# Residue replacements in a minibinder against terminase

The target was terminase, possibly a single domain of it.

Target sequence: MAIKKELTKEERVKKEINRLKRIYKDMPKDTLLVVEGLIVEAADLRVRLEDIRKDLDENGYDEMFSQSENQDPYERERPQARRYISMNKNYQSIMKQLGDYVPKIPPEPKKKSDGFDEFVMDR

Starting minibinder: SREYIVKILQEDAKDIFEELKKDEKAYEKAKNFIKKLTSESLQKMALIYLNDFDKFVEILKRAAQ

Predicted structure:
């Protein structure tokens, strides 16, 4: 009996893995082996990034730090802020690779507009 | 293929609208929104689904209004 309100980190990762797998499920086995590894890493990073972002939003990007107990504290960027930037770059790189495996849909023979770009950009 | 991408996005849309407890009319609007997208827009929607799932959900909710 799953309580949907507060998922564990592991449950969130599994949910994200399952979401990403849906788009690739009919790929050849050799492709699936590569994509599956990327999916697992991407799902883990997404969940970690969500948690770090929540922490940064709640607690700020800076902290008071002292090199030792005998030195006056000074303000510095929290390690989580630096970690977020690095992990997000890695995540975006993996997601670009996953995007490259999405099946290409041939463009329409004639130029058409359906208003989608305007609809999406309205926000 | 186009049909495959449409099917996957529509299946996820169904799950989303069931979780949101939306009625069948809302889902039918979202389903038709996905179906009538041009190939270029459908490709973009698939990438949004992949890269920004929250945006994907927002777009479908707006389409179902």
């Amino acid at each position: 009996m799953a309580i949907k309100k507060e998922l564990t980190k592991e449950e969130r990762v599994k949910k994200e893995i399952n979401r990403l797998k849906r788009i690739y499920k009919d790929m050849p086995k050799d492709t699936l082996l590569v994509v599956e590894g990327l999916i697992v890493e991407a799902a883990d990073l997404r969940v970690r990034l969500e948690d770090i972002r929540k922490d940064l939003d709640e607690n700020g990007y800076d902290e008071m730090f002292s090199q030792s107990e005998n030195q006056d504290p000074y303000e510095r960027e929290r390690p989580q802020a630096r970690r977020y930037i690095s992990m997000n770059k890695n995540y975006q790189s993996i997601m670009k690779q996953l995007g490259d495996y999405v099946p290409k849909i041939p463009p329409e023979p004639k130029k058409k507009s359906d208003g989608f770009d305007e609809f999406v950009m309205d926000r | 293929s186009r049909e495959y991408i449409v099917k996957i996005l529509q299946e996820d849309a169904k799950d989303i609208f069931e979780e949101l407890k939306k009625d069948e009319k809302a889902y039918e609007k979202a389903k038709n929104f996905i179906k009538k997208l041009t190939s270029e827009s459908l490709q973009k929607m698939a990438l949004i689904y992949l890269n920004d799932f929250d945006k994907f959900v927002e777009i479908l909710k707006r389409a179902a209004q």

All structures and binding outcomes here are computed predictions, with no affinity measurements behind them.

## Trial 1: L37M/I59V

The starting design was the first reference, meaning the best design so far. Its loop residue Leu37 lay against target Phe116, and Ile59 in helix 4 against target Phe119 and Val120. Predicted affinity after L37M/I59V stood level with the reference, which was retained.

Met37 still reached Phe116. The shorter Val59 kept only Phe119, but binder Ile48 and Lys55 now touched Val120, possibly compensating.

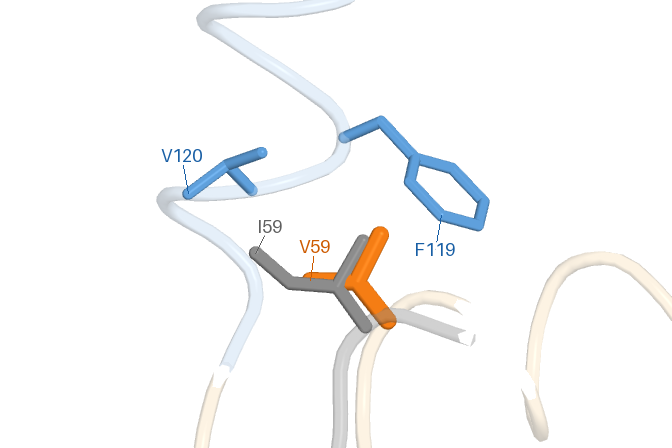
I59V beside target Phe119 and Val120, with the old side chain gray, the new one orange and target residues blue. These views use one predicted model apiece and draw its polar contacts as dashes; the text goes by what most predictions agree on, which may be fewer bonds.

## Trial 2: K55V

Binder Lys55, in helix 4, hydrogen-bonded to the backbone of target Val120. The K55V variant was modelled to bind as well as the reference and was not adopted.

Valine made no lasting contact with the target, so the original hydrogen bond probably contributed little.

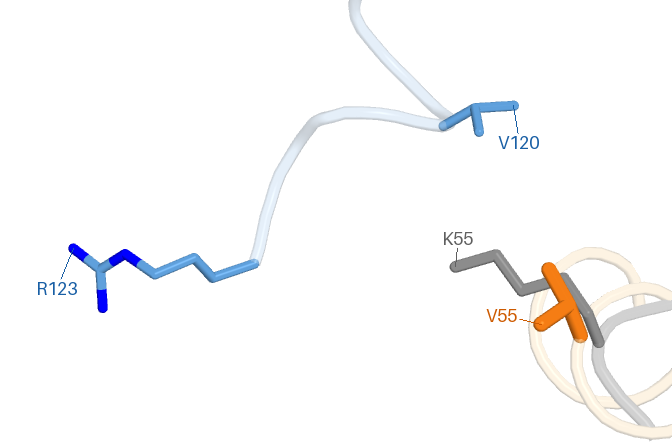
K55V with target Val120 and Arg123.

## Trial 3: Y49V/R62K

Binder Tyr49 in helix 3 hydrogen-bonded with target Arg19 and rested against it and Ile23. Arg62 in helix 4 bonded to the backbone of target Phe119 and touched Phe119 and Arg123. Y49V/R62K was predicted to be neutral for binding, leaving the reference unchanged.

Val49 preserved the backbone bond to Arg19 and the Ile23 contact. Lys62 held on to Phe119 and formed a salt bridge with target Asp122. Both replacements may have been tolerable, or their effects may have cancelled.

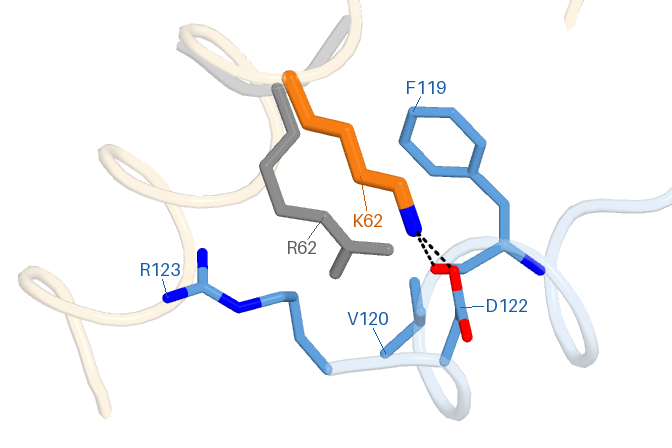
R62K with target Phe119, Val120, Asp122 and Arg123.

## Trial 4: R2L

Binder Arg2, early in helix 1, only grazed target Ile105. The prediction put R2L likely on par with the reference, so arginine stayed.

Leucine did settle against Ile105, but binder Ile5, Leu42 and Gln43 already contacted that residue, perhaps leaving little to gain.

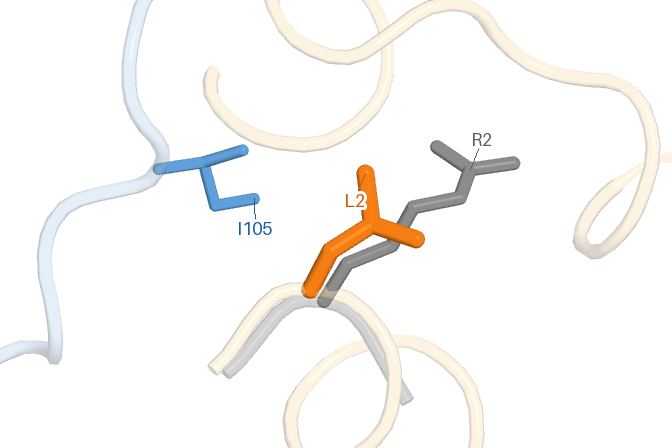
R2L beside target Ile105.

## Trial 5: L50Y/I59V

Binder Leu50 in helix 3 sat against target Met95 and Leu98, with its backbone bonded to Arg19. Ile59 touched target Phe119 and Val120. The model flagged a probable large affinity loss for L50Y/I59V, and the pair was discarded.

No reliable bound arrangement emerged. Since I59V had been tolerated alongside L37M, suspicion fell on Tyr50, whose bulky, hydroxyl-bearing ring may not have fitted among the target's helices.

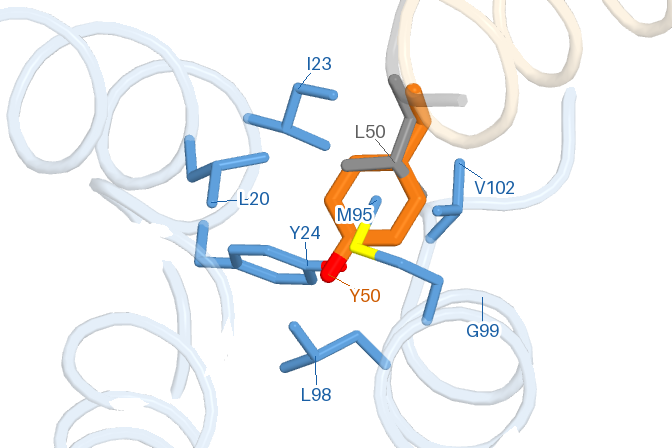
L50Y with target Leu20, Ile23, Tyr24, Met95, Leu98, Gly99 and Val102.

## Trial 6: F33W/R62K

Binder Phe33 in helix 2 lay against target Phe116 and Phe119, while Arg62 contacted target Phe119 and Arg123. Computed affinity after F33W/R62K stood above the reference, and this variant took its place.

Both new residues kept their predecessors' partners. Tryptophan's larger ring may have covered the phenylalanines more fully, and R62K had brought no gain when paired with Y49V. Still, neither replacement was tested alone, so the credit belonged to the pair.

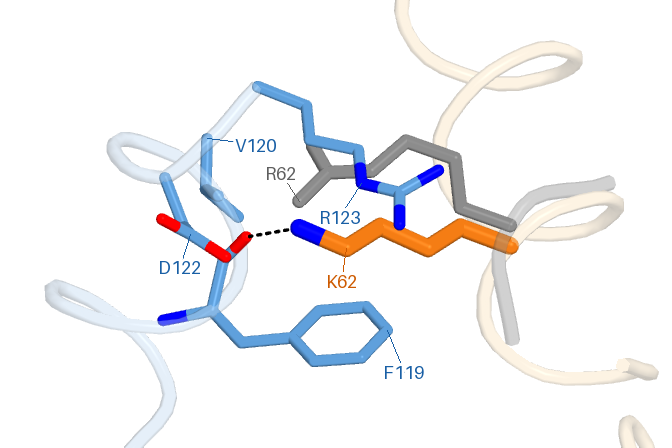
R62K with target Phe119, Val120, Asp122 and Arg123.

## Trial 7: L50V

In the new reference, binder Leu50 still faced target Met95 and Leu98 and bonded to Arg19 through its backbone. The L50V variant was predicted to be the better binder and became the reference.

Valine traded those contacts for target Leu20, Ile23 and Val102. Helix 1 adjusted too, with binder Ile8 gaining Ile23 and Tyr4 rearranging its backbone partners on the target. A compact, branched side chain probably seated better in this hydrophobic patch, consistent with the trouble seen in the Tyr50 variant.

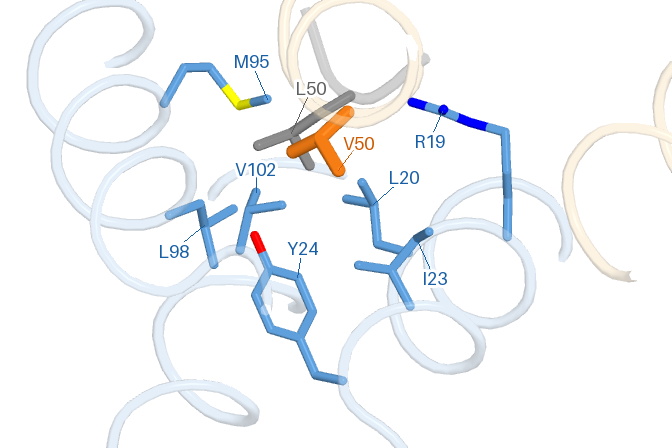
L50V with target Arg19, Leu20, Ile23, Tyr24, Met95, Leu98 and Val102.

## Trial 8: L42Y

Binder Leu42, in helix 3, leaned on target Ile105. L42Y was predicted to hurt binding and was dropped.

Tyrosine scarcely reached Ile105. Binder Gln43 also lost its packing there, and Ser39 lost its bond to the backbone of target Pro106. The ring probably disturbed the fit along this target loop, which new contacts elsewhere did not make up for.

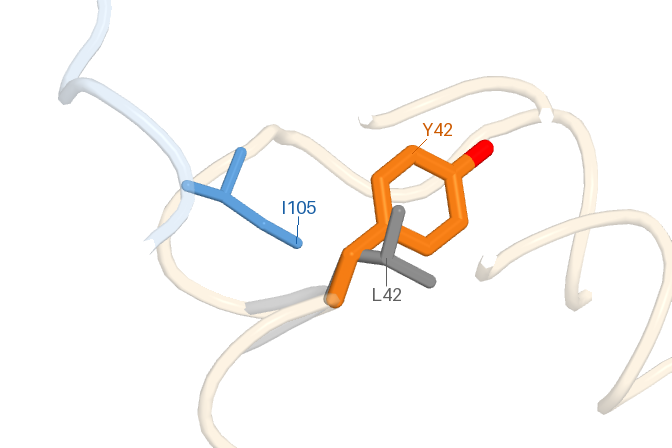
L42Y beside target Ile105.

## Trial 9: I8V/K62A

Binder Ile8 in helix 1 touched target Arg22 and Ile23, with a backbone bond to Arg22. Lys62 now bonded to the backbones of target Phe119 and Asp122 and formed a salt bridge with the latter. I8V/K62A came out likely on par with the reference in predicted binding and was not kept.

Val8 retained only packing on Arg22, and Ala62 simply touched Phe119 and target Arg123. The lysine's polar contacts thus seemed dispensable, perhaps because water competes well for such partners.

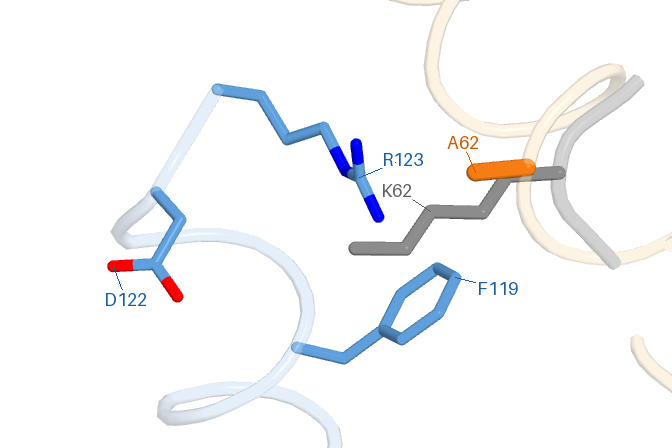
K62A with target Phe119, Asp122 and Arg123.

## Trial 10: T38Q/E40Y

Binder Thr38, in the loop before helix 3, hydrogen-bonded to target Asp114 through both backbone and side chain, and touched Lys112. Glu40 in helix 3 merely brushed target Lys111. The prediction flagged a probable steep fall in affinity for T38Q/E40Y, so the reference stood.

The complex could not be modelled with confidence. Glutamine may have been too long to mimic threonine's close grip on Asp114, although Tyr40 could also have been responsible.

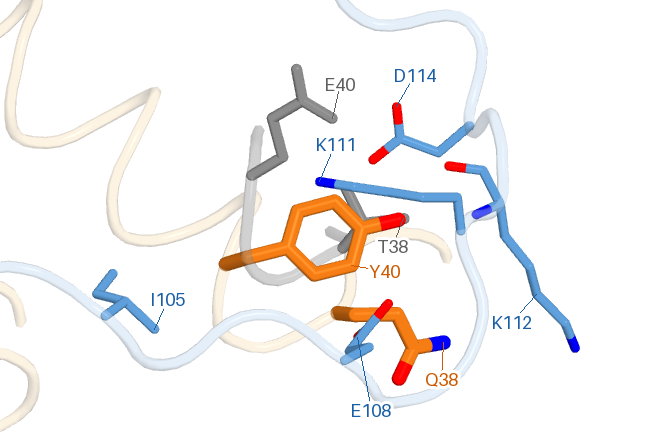
T38Q/E40Y laid onto the earlier design's pose, with target Ile105, Glu108, Lys111, Lys112 and Asp114.

## Trial 11: S39N/N51Q

Binder Ser39, at the start of helix 3, hydrogen-bonded with target Glu108 and the backbone of Pro106. Asn51, at the far end, hardly reached target Met95 and Gly99. Predicted affinity after S39N/N51Q stood above the reference, and both replacements were carried forward.

Asn39 kept serine's bonds and added packing on target Ile105. Gln51 lay against Met95 and bonded to its backbone. Extra reach with uncharged amides plausibly helped, though the contributions could not be separated.

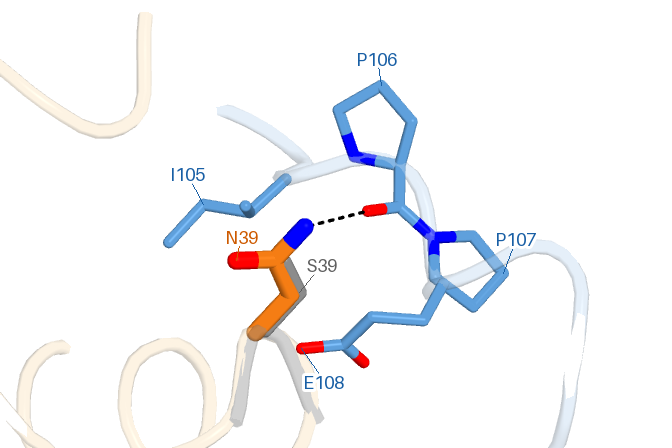
S39N with target Ile105, Pro106, Pro107 and Glu108.

## Trial 12: D15E

Binder Asp15 in helix 1 had no persistent target partner in this reference. The D15E variant was expected to bind equally well and was set aside.

The longer glutamate formed a salt bridge with the target's Lys15. Such ion pairs often repay little more than the cost of shedding water, which may have been the case here.

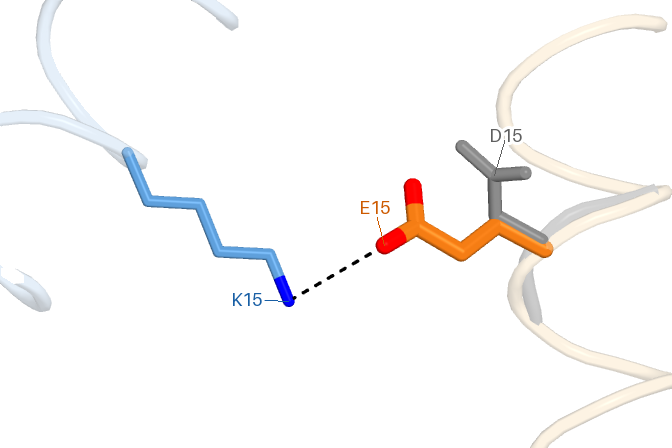
Binder replacement D15E beside target Lys15.

## Trial 13: K55L

Binder Lys55 now sat near the similarly charged target Arg123. K55L was computed to be neutral for binding, and lysine remained.

Leucine removed the like-charge pairing and rested against Arg123. Together with K55V, this suggested that neither charge nor packing mattered much at this position.

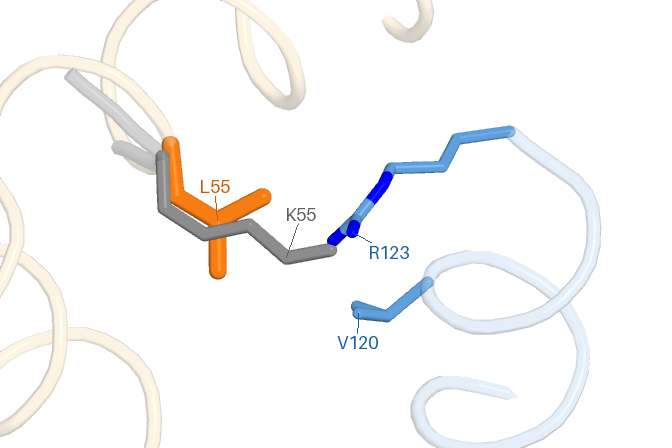
K55L with target Val120 and Arg123.

## Trial 14: Q43D/V50L

Binder Gln43 in helix 3 bonded to the backbones of target Pro103 and Ile105 and touched Lys104. Val50 nestled against target Leu20, Ile23 and Val102. Q43D/V50L was predicted to bind likely more loosely than the reference and was not adopted.

Asp43 kept a bond to Ile105 but lost Pro103. Leu50 touched target Leu20, Tyr24 and Leu98, giving up Ile23 and Val102. Undoing L50V probably cost something, and aspartate's shorter reach may have added to it.

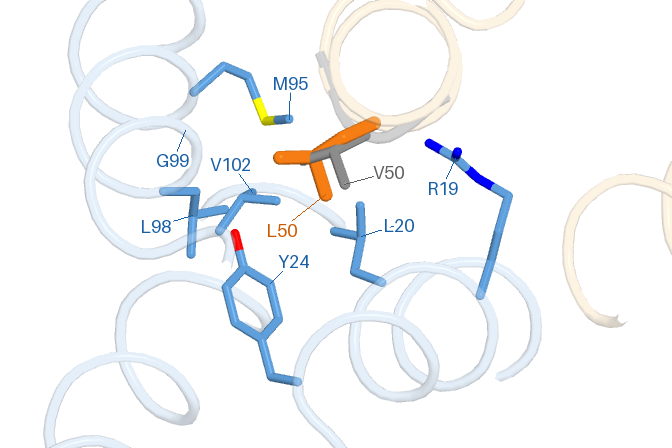
V50L with target Arg19, Leu20, Tyr24, Met95, Leu98, Gly99 and Val102.

## Trial 15: N39D/Q51H

Binder Asn39 bonded with target Pro106 and Glu108, and Gln51 with the backbone of target Met95. The model flagged a probable major affinity loss for N39D/Q51H, and the reference was retained.

Asp39 lost those hydrogen bonds and placed a negative charge near Glu108, whereas His51 kept the Met95 bond. Repulsion and the loss of a side-chain donor at position 39 seemed the likelier cause, though histidine was not cleared.

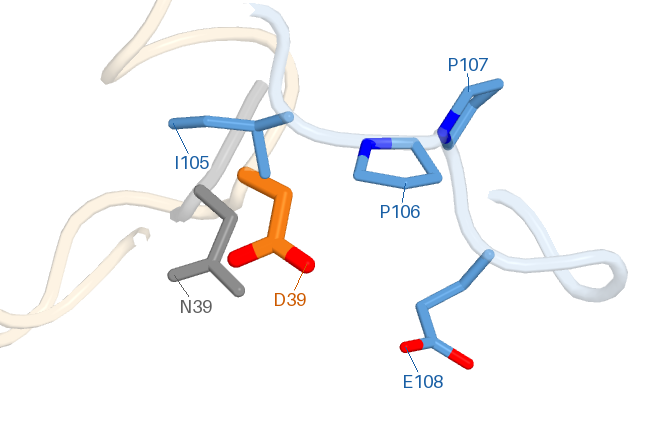
N39D with target Ile105, Pro106, Pro107 and Glu108.

## Trial 16: I8T/V50L

Binder Ile8 contacted target Arg22 and Ile23, while Val50 touched target Leu20, Ile23 and Val102. Computed affinity after I8T/V50L stood far below the reference, so neither replacement was kept.

Thr8 touched only Arg22, and Leu50 again turned toward target Tyr24 and Leu98, so both positions let go of Ile23. Val8 had also lost Ile23 without apparent harm, but with Val50 present. The combined loss, or threonine's polarity, may have made the difference.

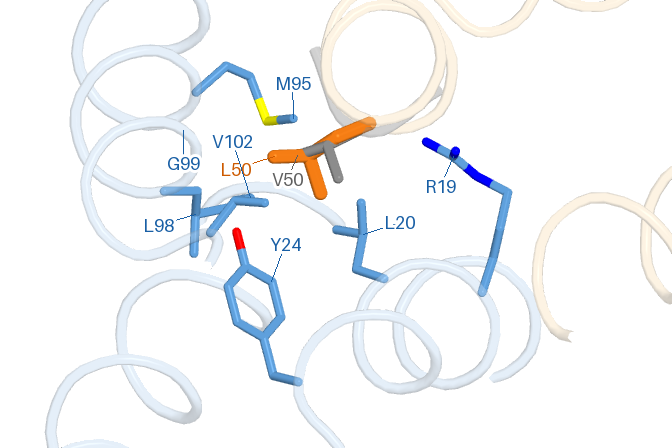
V50L with target Arg19, Leu20, Tyr24, Met95, Leu98, Gly99 and Val102.

## Trial 17: Q51Y

Binder Gln51 lay against target Met95 and hydrogen-bonded to its backbone. The Q51Y variant was predicted to be a worse binder than the reference and was dropped.

Tyrosine touched Met95 and target Gly99 but made no such bond, and binder Val50 lost target Leu20. The ring apparently could not substitute for the amide and may have unsettled its neighbor.

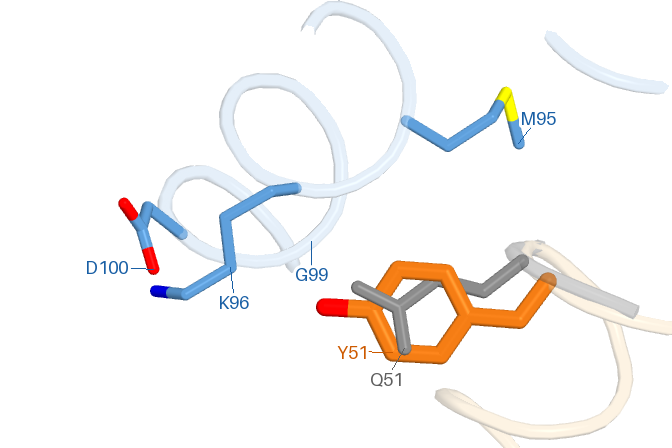
Q51Y with target Met95, Lys96, Gly99 and Asp100.

## The resulting design

The best design came from trial 11 and carried F33W/S39N/L50V/N51Q/R62K. It was predicted to bind far better than the start, with a confidently modelled interface.

Final sequence: SREYIVKILQEDAKDIFEELKKDEKAYEKAKNWIKKLTNESLQKMALIYVQDFDKFVEILKKAAQ

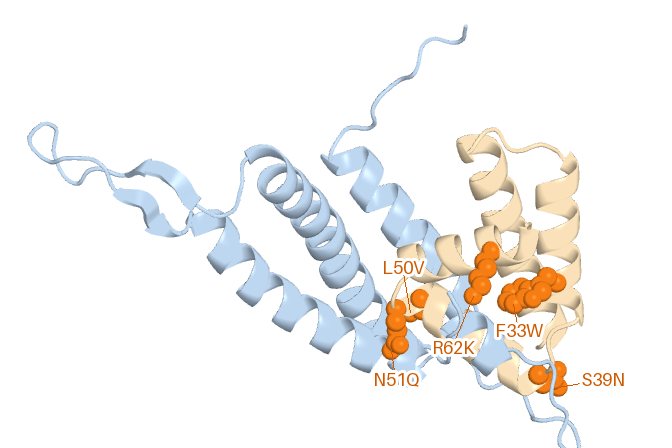
The final complex, with the target pale blue, the binder pale orange and side chains that differ from the start as orange spheres.

## What this target wants from a binder

The predictions favored a compact hydrophobe at binder position 50, facing target Leu20, Ile23 and Val102. Valine beat leucine directly, and the tyrosine-containing variant fared much worse. Beside it, they favored Gln51, which could bond to the target's Met95 backbone, over tyrosine.

Along the target loop from Pro103 to Asp114, they favored leucine at binder position 42 and uncharged hydrogen-bonding residues around it: Thr38, Asn39 and Gln43. Target Phe116 and Phe119 were covered by an aromatic at binder position 33, tryptophan in the best design, with Leu37 and Met45 also on Phe116. Binder Ile8 and Tyr49 helped cover target Ile23, though valine was tolerated at each in paired trials.

The predictions argued against tyrosine at 42 or 51. Less certainly, because the replacements came in pairs, they disfavored aspartate at 39 or 43, threonine at 8, and T38Q/E40Y. Extra contacts at binder positions 2, 15 and 55 brought no predicted gain.